Shaping a minibinder against a bacterial 3'-5' exonuclease

A leucine in a surface loop marked the middle of the site on our target, a bacterial 3'-5' exonuclease. We began with a 79-residue minibinder that laid its second helix across that leucine. All structures and binding outcomes here were computed, not measured.

The target: MEEIQELVALDVETTGLNPAEDRIIEIALIRIKKGNIAENFVTLLNPERSIPPEVSSIHGITDDDIRESPFFRDIATKVIDIINERTILVHNAAFDIPFVKKELNLCGIELSDIKIIDTLAIAREHFFFRKNSLSVIAAHYGIDISGVHRAEADAKITYSVYRKLLEDLQGKK

The starting binder: QEIFDELGLTKEEIYIIKRAIIYGDDNEPFSELFSKYSKEDQERVLREAEEKFFEAYENSGNSEEQRDAYEDNAEDLLQ

Predicted structure:
């Protein structure tokens, strides 16, 4: 399998776990072309509601952090421009993609026919890791996971994991 | 929420468990919390968390693929 020439690594942090009721509070879109970062778009977002304390305790993002941040609608065109029919790389697409689709839908934009590479799915289908969480897989490959818990770091780690998984799959011939 | 009430889980603890299922990602708070329980209680907790999550997702029009992914996540967490 040849390496994909260009992809967008994506990660989000949210006010909660349900895309029908919750909103994105941080998004990272990192466009990678021929193994190099071509664009790095990371922003906090104002979800137009309070962040529950139990959620804030996990990612460290507070109401004060997001108070003056843009709304998703303010950056929706930027999100579309970066995705631009490119392949989206994500760990656990079942979570992140519905959130992004919901936010775009609130702006009147339908995101369809997207190409997704899900590192969780790759790990499940082709590997036997102790656990398939991003941090456990990254640790297996010796990828530095210090500073995780925020969208930019997690998106970059997902790309590093993807490269290692791809190298192993190509070595199996 | 039968096992959640039985074990006296707080809102924060329930959120940590549900998050681990959703993200497919255990972290130090989850590992610390979960290590206190027997394998039987761990399984019951994950099953109830799945049920509560899927109830919310059914109201949002979720796909079977998302359900399958989260069930796989829960199985991974039990290992």
């Amino acid at each position: 399998m040849e390496e994909i020439q260009e992809l967008v690594a994506l990660d989000v942090e949210t006010t909660g776990l349900n895309p029908a009721e919750d909103r994105i509070i941080e998004i990272a879109l990192i466009r990678i072309k021929k193994g190099n970062i071509a664009e790095n778009f990371v922003t906090l977002l104002n979800p137009e509601r309070s962040i529950p304390p139990e959620v804030s305790s996990i990612h460290g993002i507070t109401d004060d952090d997001i108070r003056e941040s843009p709304f998703f609608r303010d950056i929706a065109t930027k999100v579309i421009d970066i995705i631009n029919e490119r392949t989206i790389l994500v760990h656990n697409a079942a979570f992140d993609i519905p959130f992004v689709k919901k936010e775009l839908n609130l702006c009147g934009i339908e995101l369809s026919d997207i190409k997704i590479i899900d590192t969780l799915a790759i790990a499940r289908e082709h590997f036997f890791f102790r656990k398939n969480s991003l941090s456990v897989i990254a640790a297996h490959y010796g990828i530095d996971i210090s500073g995780v818990h925020r969208a930019e770091a997690d998106a970059k780690i997902t790309y590093s994991v993807y490269r290692k998984l791809l190298e192993d799959l190509q070595g199996k011939k | 929420q039968e096992i959640f009430d039985e074990l006296g889980l707080t809102k924060e603890e329930i959120y940590i468990i549900k998050r681990a299922i959703i993200y497919g990602d255990d972290n130090e708070p989850f590992s610390e919390l979960f290590s206190k329980y027997s394998k039987e209680d761990q399984e019951r907790v994950l099953r109830e968390a799945e049920e509560k999550f899927f109830e919310a997702y059914e109201n949002s029009g979720n796909s079977e693929e998302q359900r399958d992914a989260y069930e796989d996540n829960a199985e991974d967490l039990l290992q």

A script chose the edits. Each candidate was built from, and compared with, the best design so far, the parent sequence. Edited residues were always the binder's, and the residues they touched were the target's.

1. The first candidate had threonine in place of Ile22, alanine for Asp26, glycine for Ala69 and tyrosine for Asp72. Ile22 had rested on the target's Leu17 and Phe95, Asp26 had paired with Lys131, Ala69 had grazed Ala94, and Asp72 had met Arg124. Computed binding went down, and the parent stayed. No reliable bound structure emerged, though a polar threonine may have suited that greasy patch poorly.

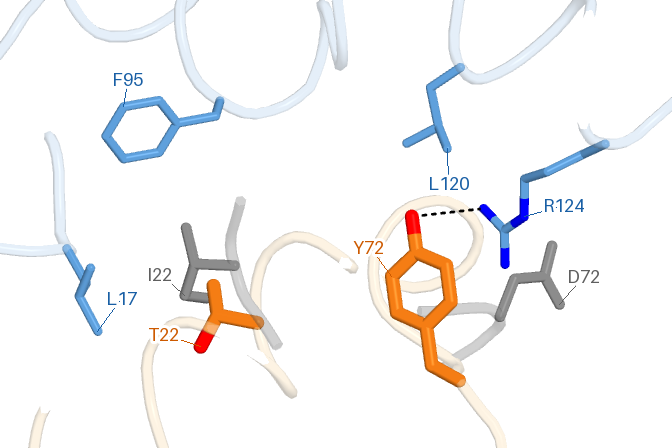
Threonine for Ile22 and tyrosine for Asp72 near Leu17, Phe95 and Arg124, with old side chains gray, new ones orange and target residues blue. Here and below, any dashes link polar atoms that lie close in one sampled model; the text follows the consensus of the predictions, so the two can differ.

2. Next came histidine in place of Arg19, phenylalanine for Tyr23, arginine for Tyr57 and proline for Tyr70. The originals had touched, respectively, Leu17 and Ile58, Asn92 and Phe95, Asn18 and Pro19, and Ala94. This candidate scored below the parent and was dropped. Its placement was uncertain; proline may have disturbed the fifth helix, but no edit could be singled out.

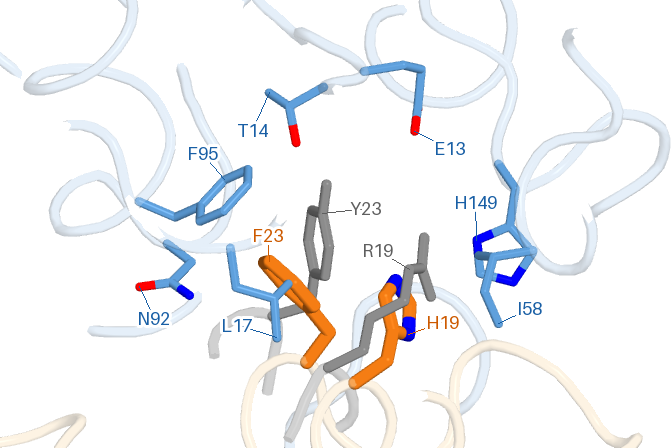
Phenylalanine for Tyr23 and histidine for Arg19, with target Leu17, Ile58, Asn92 and Phe95.

3. Valine went in place of Ile22, on Leu17 and Phe95, and glutamate in place of Asp76, which had a salt bridge to Arg124 and hydrogen bonds to Lys131 and Asn132. Predicted binding went up, making this the parent sequence. Both new residues kept the old partners while a few contacts elsewhere disappeared, so the contacts did not explain the gain.

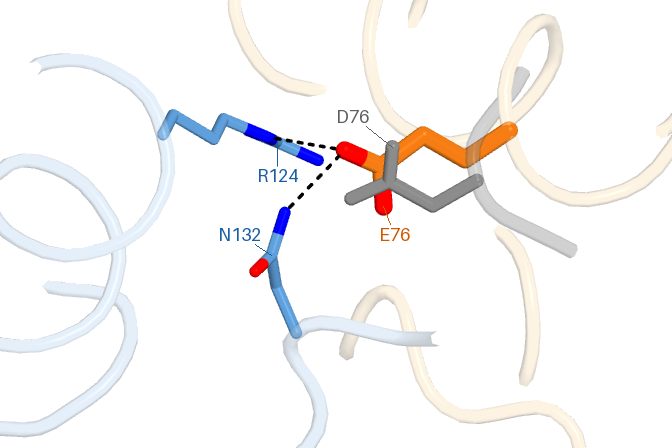
Glutamate for Asp76, with target Arg124 and Asn132.

4. We then saw glutamate in place of Gly24, which had skimmed Ser133, and threonine in place of Tyr57, which had lain on Asn18 and hydrogen-bonded to the Leu17 backbone. The candidate was predicted to bind more weakly and was set aside. It had no dependable docked position. Perhaps the binder's loop needed glycine's small size, or threonine could not replace the ring.

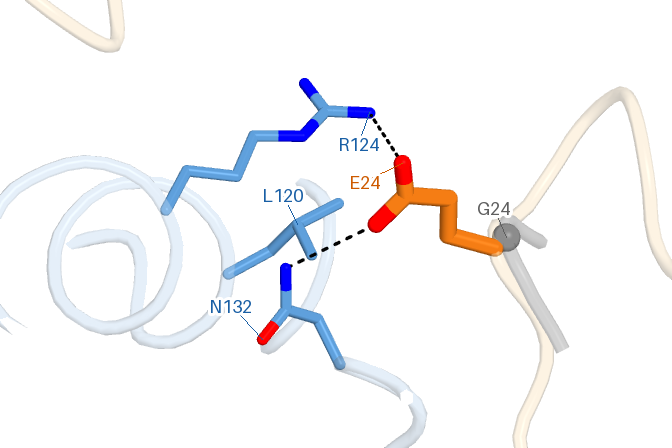
Glutamate for Gly24, with target Leu120, Arg124 and Asn132.

5. This candidate put lysine in place of Tyr23, which had leaned on Phe95, and aspartate in place of both Glu13 and Asn27, neither in steady contact. It scored above the parent and replaced it. Lys23 still covered Phe95, and its backbone bonded to Asn92; Asp27 hydrogen-bonded to His149, while Asp13 stayed clear. The new bonds may have helped, as may a positive charge near the target's own Glu13.

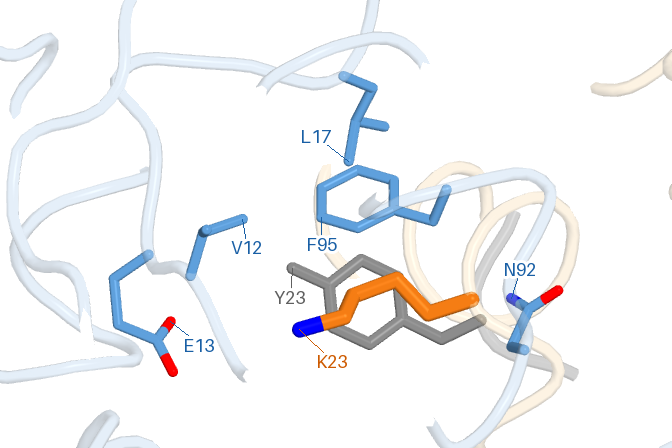
Lysine for Tyr23, with target Glu13, Leu17, Asn92 and Phe95.

6. Arginine came in place of Glu12, a hydrogen-bond partner of Ser57, and phenylalanine in place of the binder's Tyr57, which sat on Asn18. Computed binding rose, and both edits were carried forward. Arg12 kept the bond and also pressed against Ser57, whereas Phe57 only brushed Asn18. Removing a negative charge near the target's Glu54 was one plausible benefit.

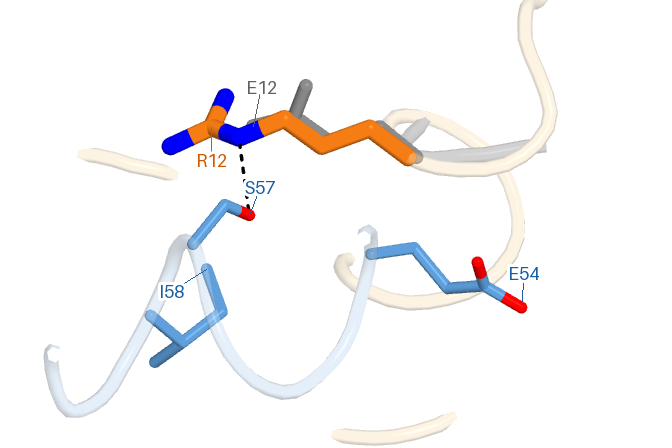
Arginine for Glu12, with target Glu54, Ser57 and Ile58.

7. A single edit put leucine in place of Asp27, which had hydrogen-bonded to His149. The candidate scored about level with the parent, which was retained. Leu27 nestled against Ser135, Val148 and His149, and its backbone bonded to Ser135, but Lys23 lost its bond to Asn92. The gains and losses apparently cancelled.

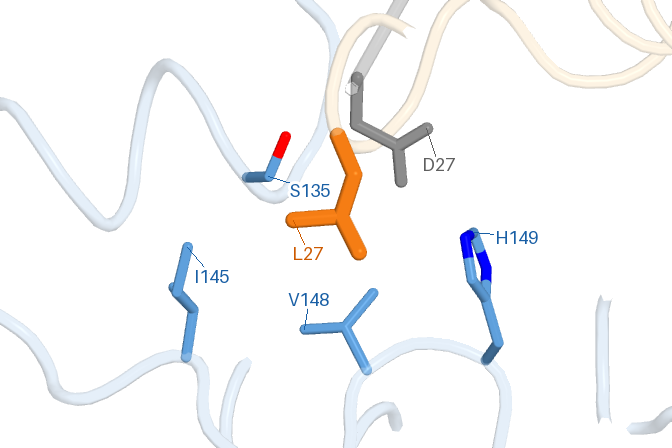
Leucine for Asp27, with target Ser135, Val148 and His149.

8. Here we had phenylalanine in place of Ser31, which had no lasting contact, and arginine in place of Tyr70, which had covered Ala94 and hydrogen-bonded to its backbone. Predicted binding fell, so neither edit was kept. Neither new residue held on to the target. Losing the tyrosine's combination of ring and hydroxyl was the likelier cost.

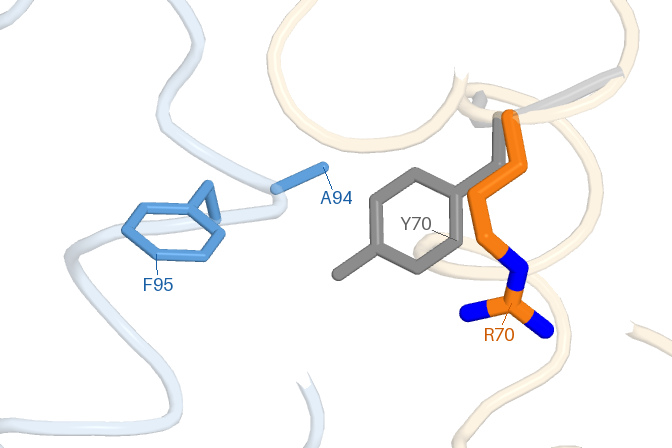
Arginine for Tyr70, with target Ala94 and Phe95.

9. Tryptophan went in place of Arg12, valine in place of Gly24 and serine in place of Asp27. The old residues had, in turn, bonded to Ser57, skirted Asn92 and Ser133, and bonded to His149. The result scored below the parent and was discarded. Trp12 lay on Glu54, Val24 reached Leu120, and Ser27 made no stable contact. The new packing seemingly did not repay the lost hydrogen bonds, including that of Lys23 to Asn92.

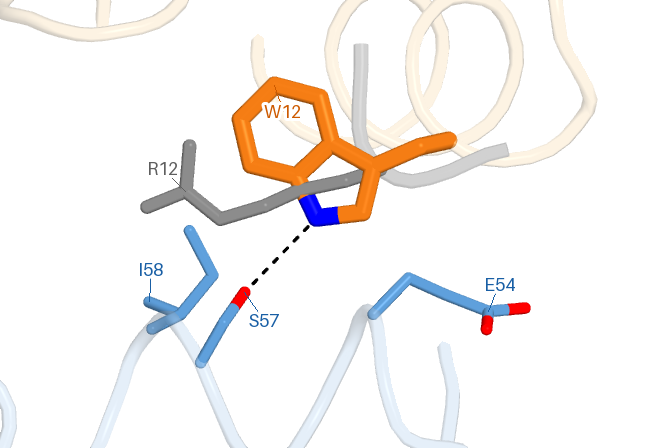
Tryptophan for Arg12, with target Glu54, Ser57 and Ile58.

10. This candidate had aspartate in place of Tyr15, whose ring had sat among Leu17, Glu54, Val55 and Ile58, and leucine in place of Gln79, at the fringe of Lys131. Computed binding went down sharply, and the parent stood. Leu79 remained peripheral, but Asp15 lost its grip entirely, and neighbouring Arg12 and Ile16 let go too. A short acid was probably ill suited to a largely hydrophobic pocket bordered by a glutamate.

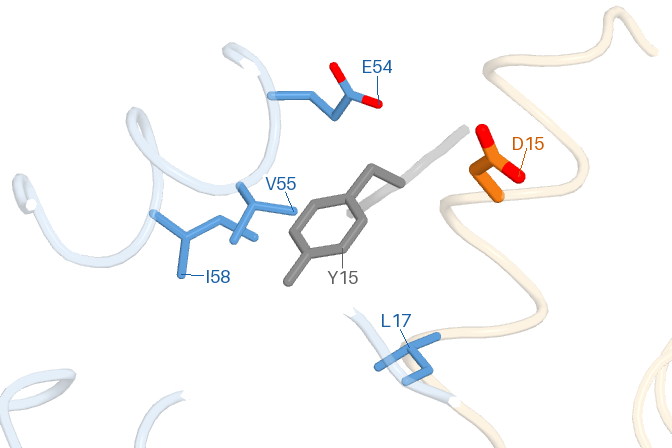
Aspartate for Tyr15, with target Leu17, Glu54, Val55 and Ile58.

11. Four edits brought glutamine in place of Arg12, tyrosine for Arg19, glutamate for Asp25 and proline for Ser60. Arg12 had bonded to Ser57; Arg19 had spanned Leu17, Ile58 and His149; Asp25 had hovered by Ser133; and Ser60 had bonded to Asn18 and Glu21. The candidate was predicted to bind more weakly and went no further. Gln12 kept its bond and Glu25 stayed marginal, but Tyr19 left Leu17 and Pro60 lost both bonds. Either loss could have mattered.

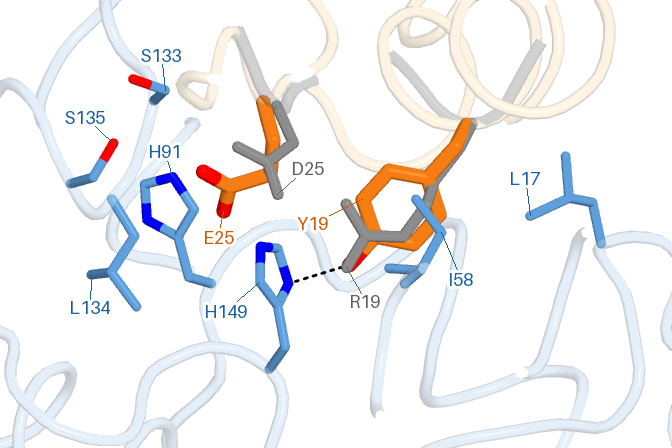
Tyrosine for Arg19 and glutamate for Asp25, with target Leu17, Ile58, Ser133 and His149.

12. Next were glutamine in place of Lys18, phenylalanine for Ser31, leucine for Val45 and lysine for Asp72. Lys18 had grazed Leu17 and Asp72 had grazed Arg124; the others had no regular partner. Computed binding went up, giving a new parent sequence. Phe31 now settled on Val136 and Lys72 lay along Arg124, with little change at the other two positions. Added packing may explain it, although Phe31 had found no partner in candidate 8.

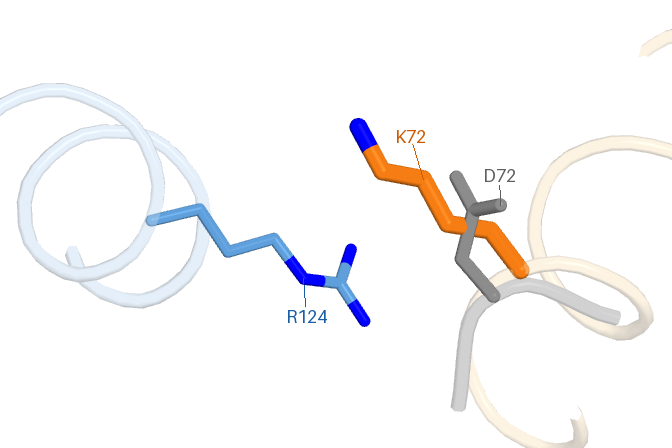
Lysine for Asp72, with target Arg124.

13. Isoleucine returned in place of Val22, on Leu17 and Phe95, alongside glutamate for Lys72 and histidine for Asn73, both of which had engaged Arg124. This scored below the parent, which remained. Ile22 matched valine's contacts, Glu72 gained a salt bridge to Arg124, and His73 kept its hydrogen bond while reaching Leu120. However, Tyr70 came away from Ala94 and Asn62 from Asn18, which may have outweighed those gains.

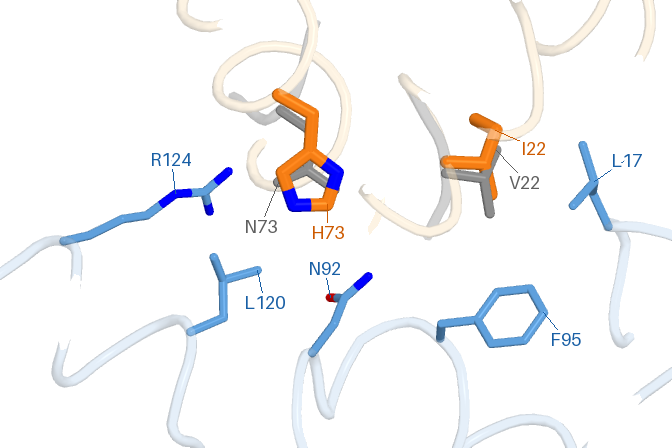
Isoleucine for Val22 and histidine for Asn73, with target Leu17, Phe95, Leu120 and Arg124.

14. The only edit was lysine in place of Arg12, which had both touched and hydrogen-bonded to Ser57. Predicted binding was essentially unchanged, and arginine stayed. Lys12 still rested on Ser57 without the bond, suggesting that a long, positive side chain was enough here.

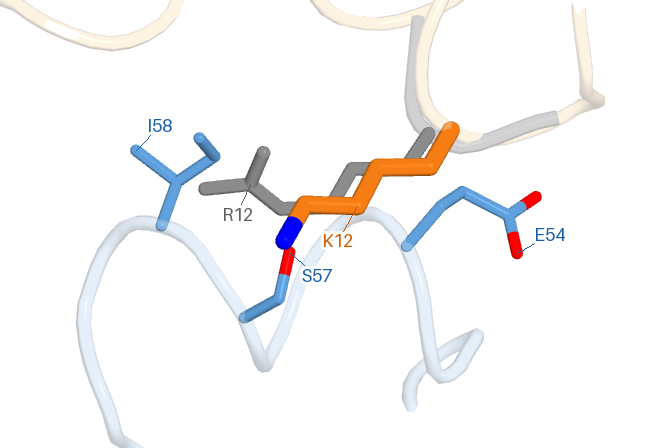
Lysine for Arg12, with target Glu54, Ser57 and Ile58.

15. Lysine in place of Arg12, at Ser57, now came with isoleucine for Phe53, glycine for Ala56 and aspartate for Leu77. Phe53 had lain against Leu17, while Ala56 and Leu77 had only brushed Asn18 and Lys131. Computed binding dropped, and the parent was kept. Ile53 no longer reached the target, and Gly56 and Asp77 remained marginal. Since lysine alone had been neutral, suspicion fell on the lost ring or on helices loosened by glycine and aspartate.

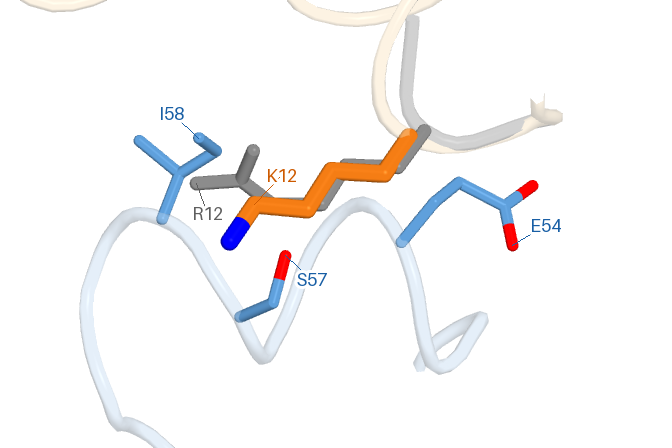
Lysine for Arg12, with target Glu54, Ser57 and Ile58.

16. One edit placed valine in place of Asp26, a loop residue that had hydrogen-bonded to Ser133. The candidate was predicted to bind more tightly and became the parent sequence. Val26 sat against Ser133, and its backbone bonded to both Ser133 and Ser135. The branched side chain may have held the loop in a shape suited to those bonds.

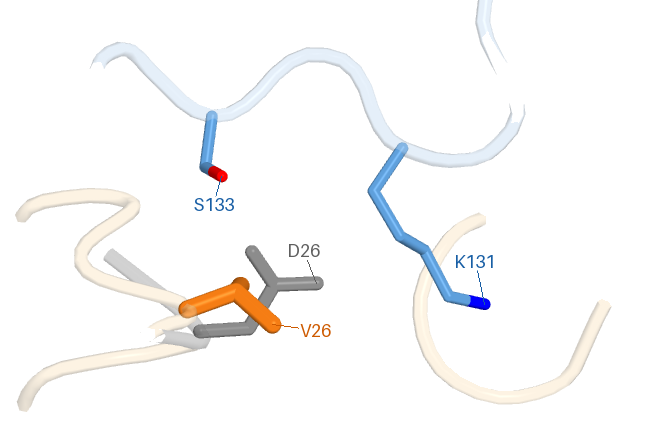
Valine for Asp26, with target Lys131 and Ser133.

17. Glutamine went in place of Phe4, which had no steady partner, and proline in place of Asn73, a hydrogen-bond partner of Arg124. The pair scored below the parent and was not adopted. Neither engaged the target, and Tyr70 lost its bond to Ala94. Proline probably both removed a polar contact and distorted the fifth helix.

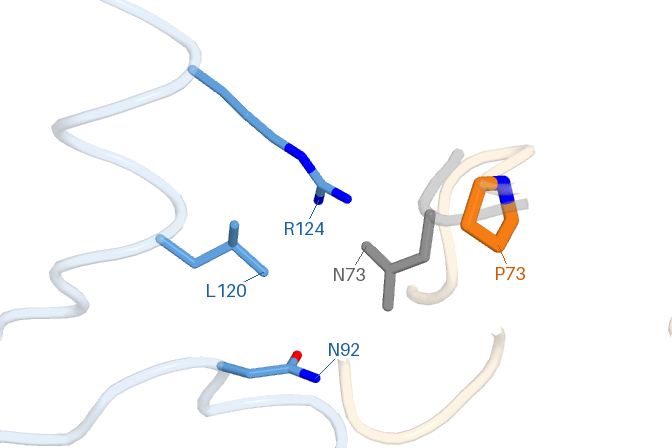
Proline for Asn73, with target Asn92, Leu120 and Arg124.

18. Proline in place of Asn73, at Arg124, was joined by aspartate for Lys52, which made no lasting contact, and phenylalanine for Asn62, which had bonded to Asn18. Computed binding went down steeply, leaving the parent in place. Pro73 scarcely met Arg124, and Asp52 stayed clear. Phe62 spread over Asn18, Pro19 and Ala20, but Ser60 lost its bonds to Asn18 and Glu21. Disrupting that polar network likely compounded the proline's cost.

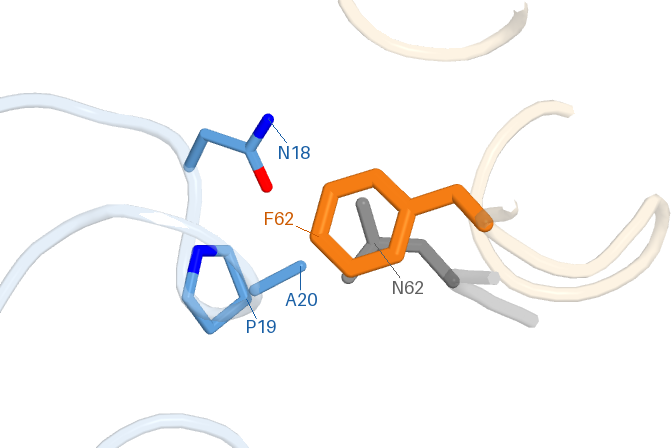
Phenylalanine for Asn62, with target Asn18, Pro19 and Ala20.

The best design overall was candidate 16, with a confidently modelled interface and computed binding far above that of the start.

Its sequence: QEIFDELGLTKRDIYIIQRAIVKGDVDEPFFELFSKYSKEDQERLLREAEEKFFEAFENSGNSEEQRDAYEKNAEELLQ

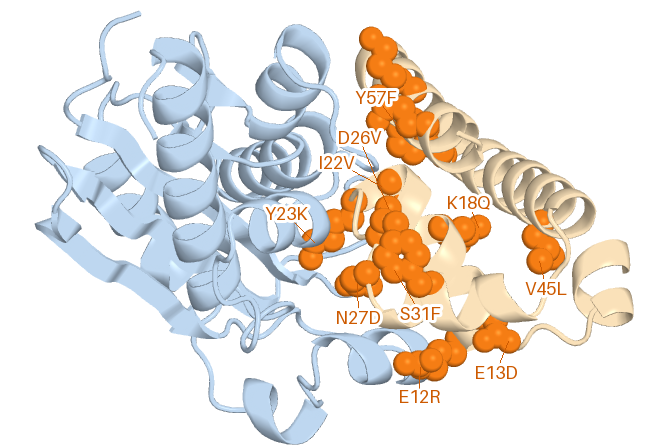
The final complex, with the target pale blue, the binder pale orange and side chains that differ from the start as orange spheres.

So what did this target want? The predictions favored hydrophobic cover around its Leu17, Ile58 and Phe95, supplied by the binder's aromatic Tyr15 and Phe53, compact Ile16 and Val22, and the long stems of Arg19 and Lys23. Lys23 also formed a salt bridge with the target's Glu13. Arginine or lysine served at binder position 12, while aspartate or leucine suited position 27, beside the target's His149. The clearest single gain came from Val26, against the target's Ser133.

Around that core, the predictions favored the binder's Tyr70 on Ala94 and Phe31 on Val136, small polar Ser60 and Asn62 at the target's Asn18, and Asn73 with acidic Glu76 at the target's Arg124. Though the evidence came from combined edits, they argued against an acid at binder position 15, replacing Gly24 or Tyr70, proline in the fifth helix, and bulk that displaced the hydrogen bonds to the target's Asn18.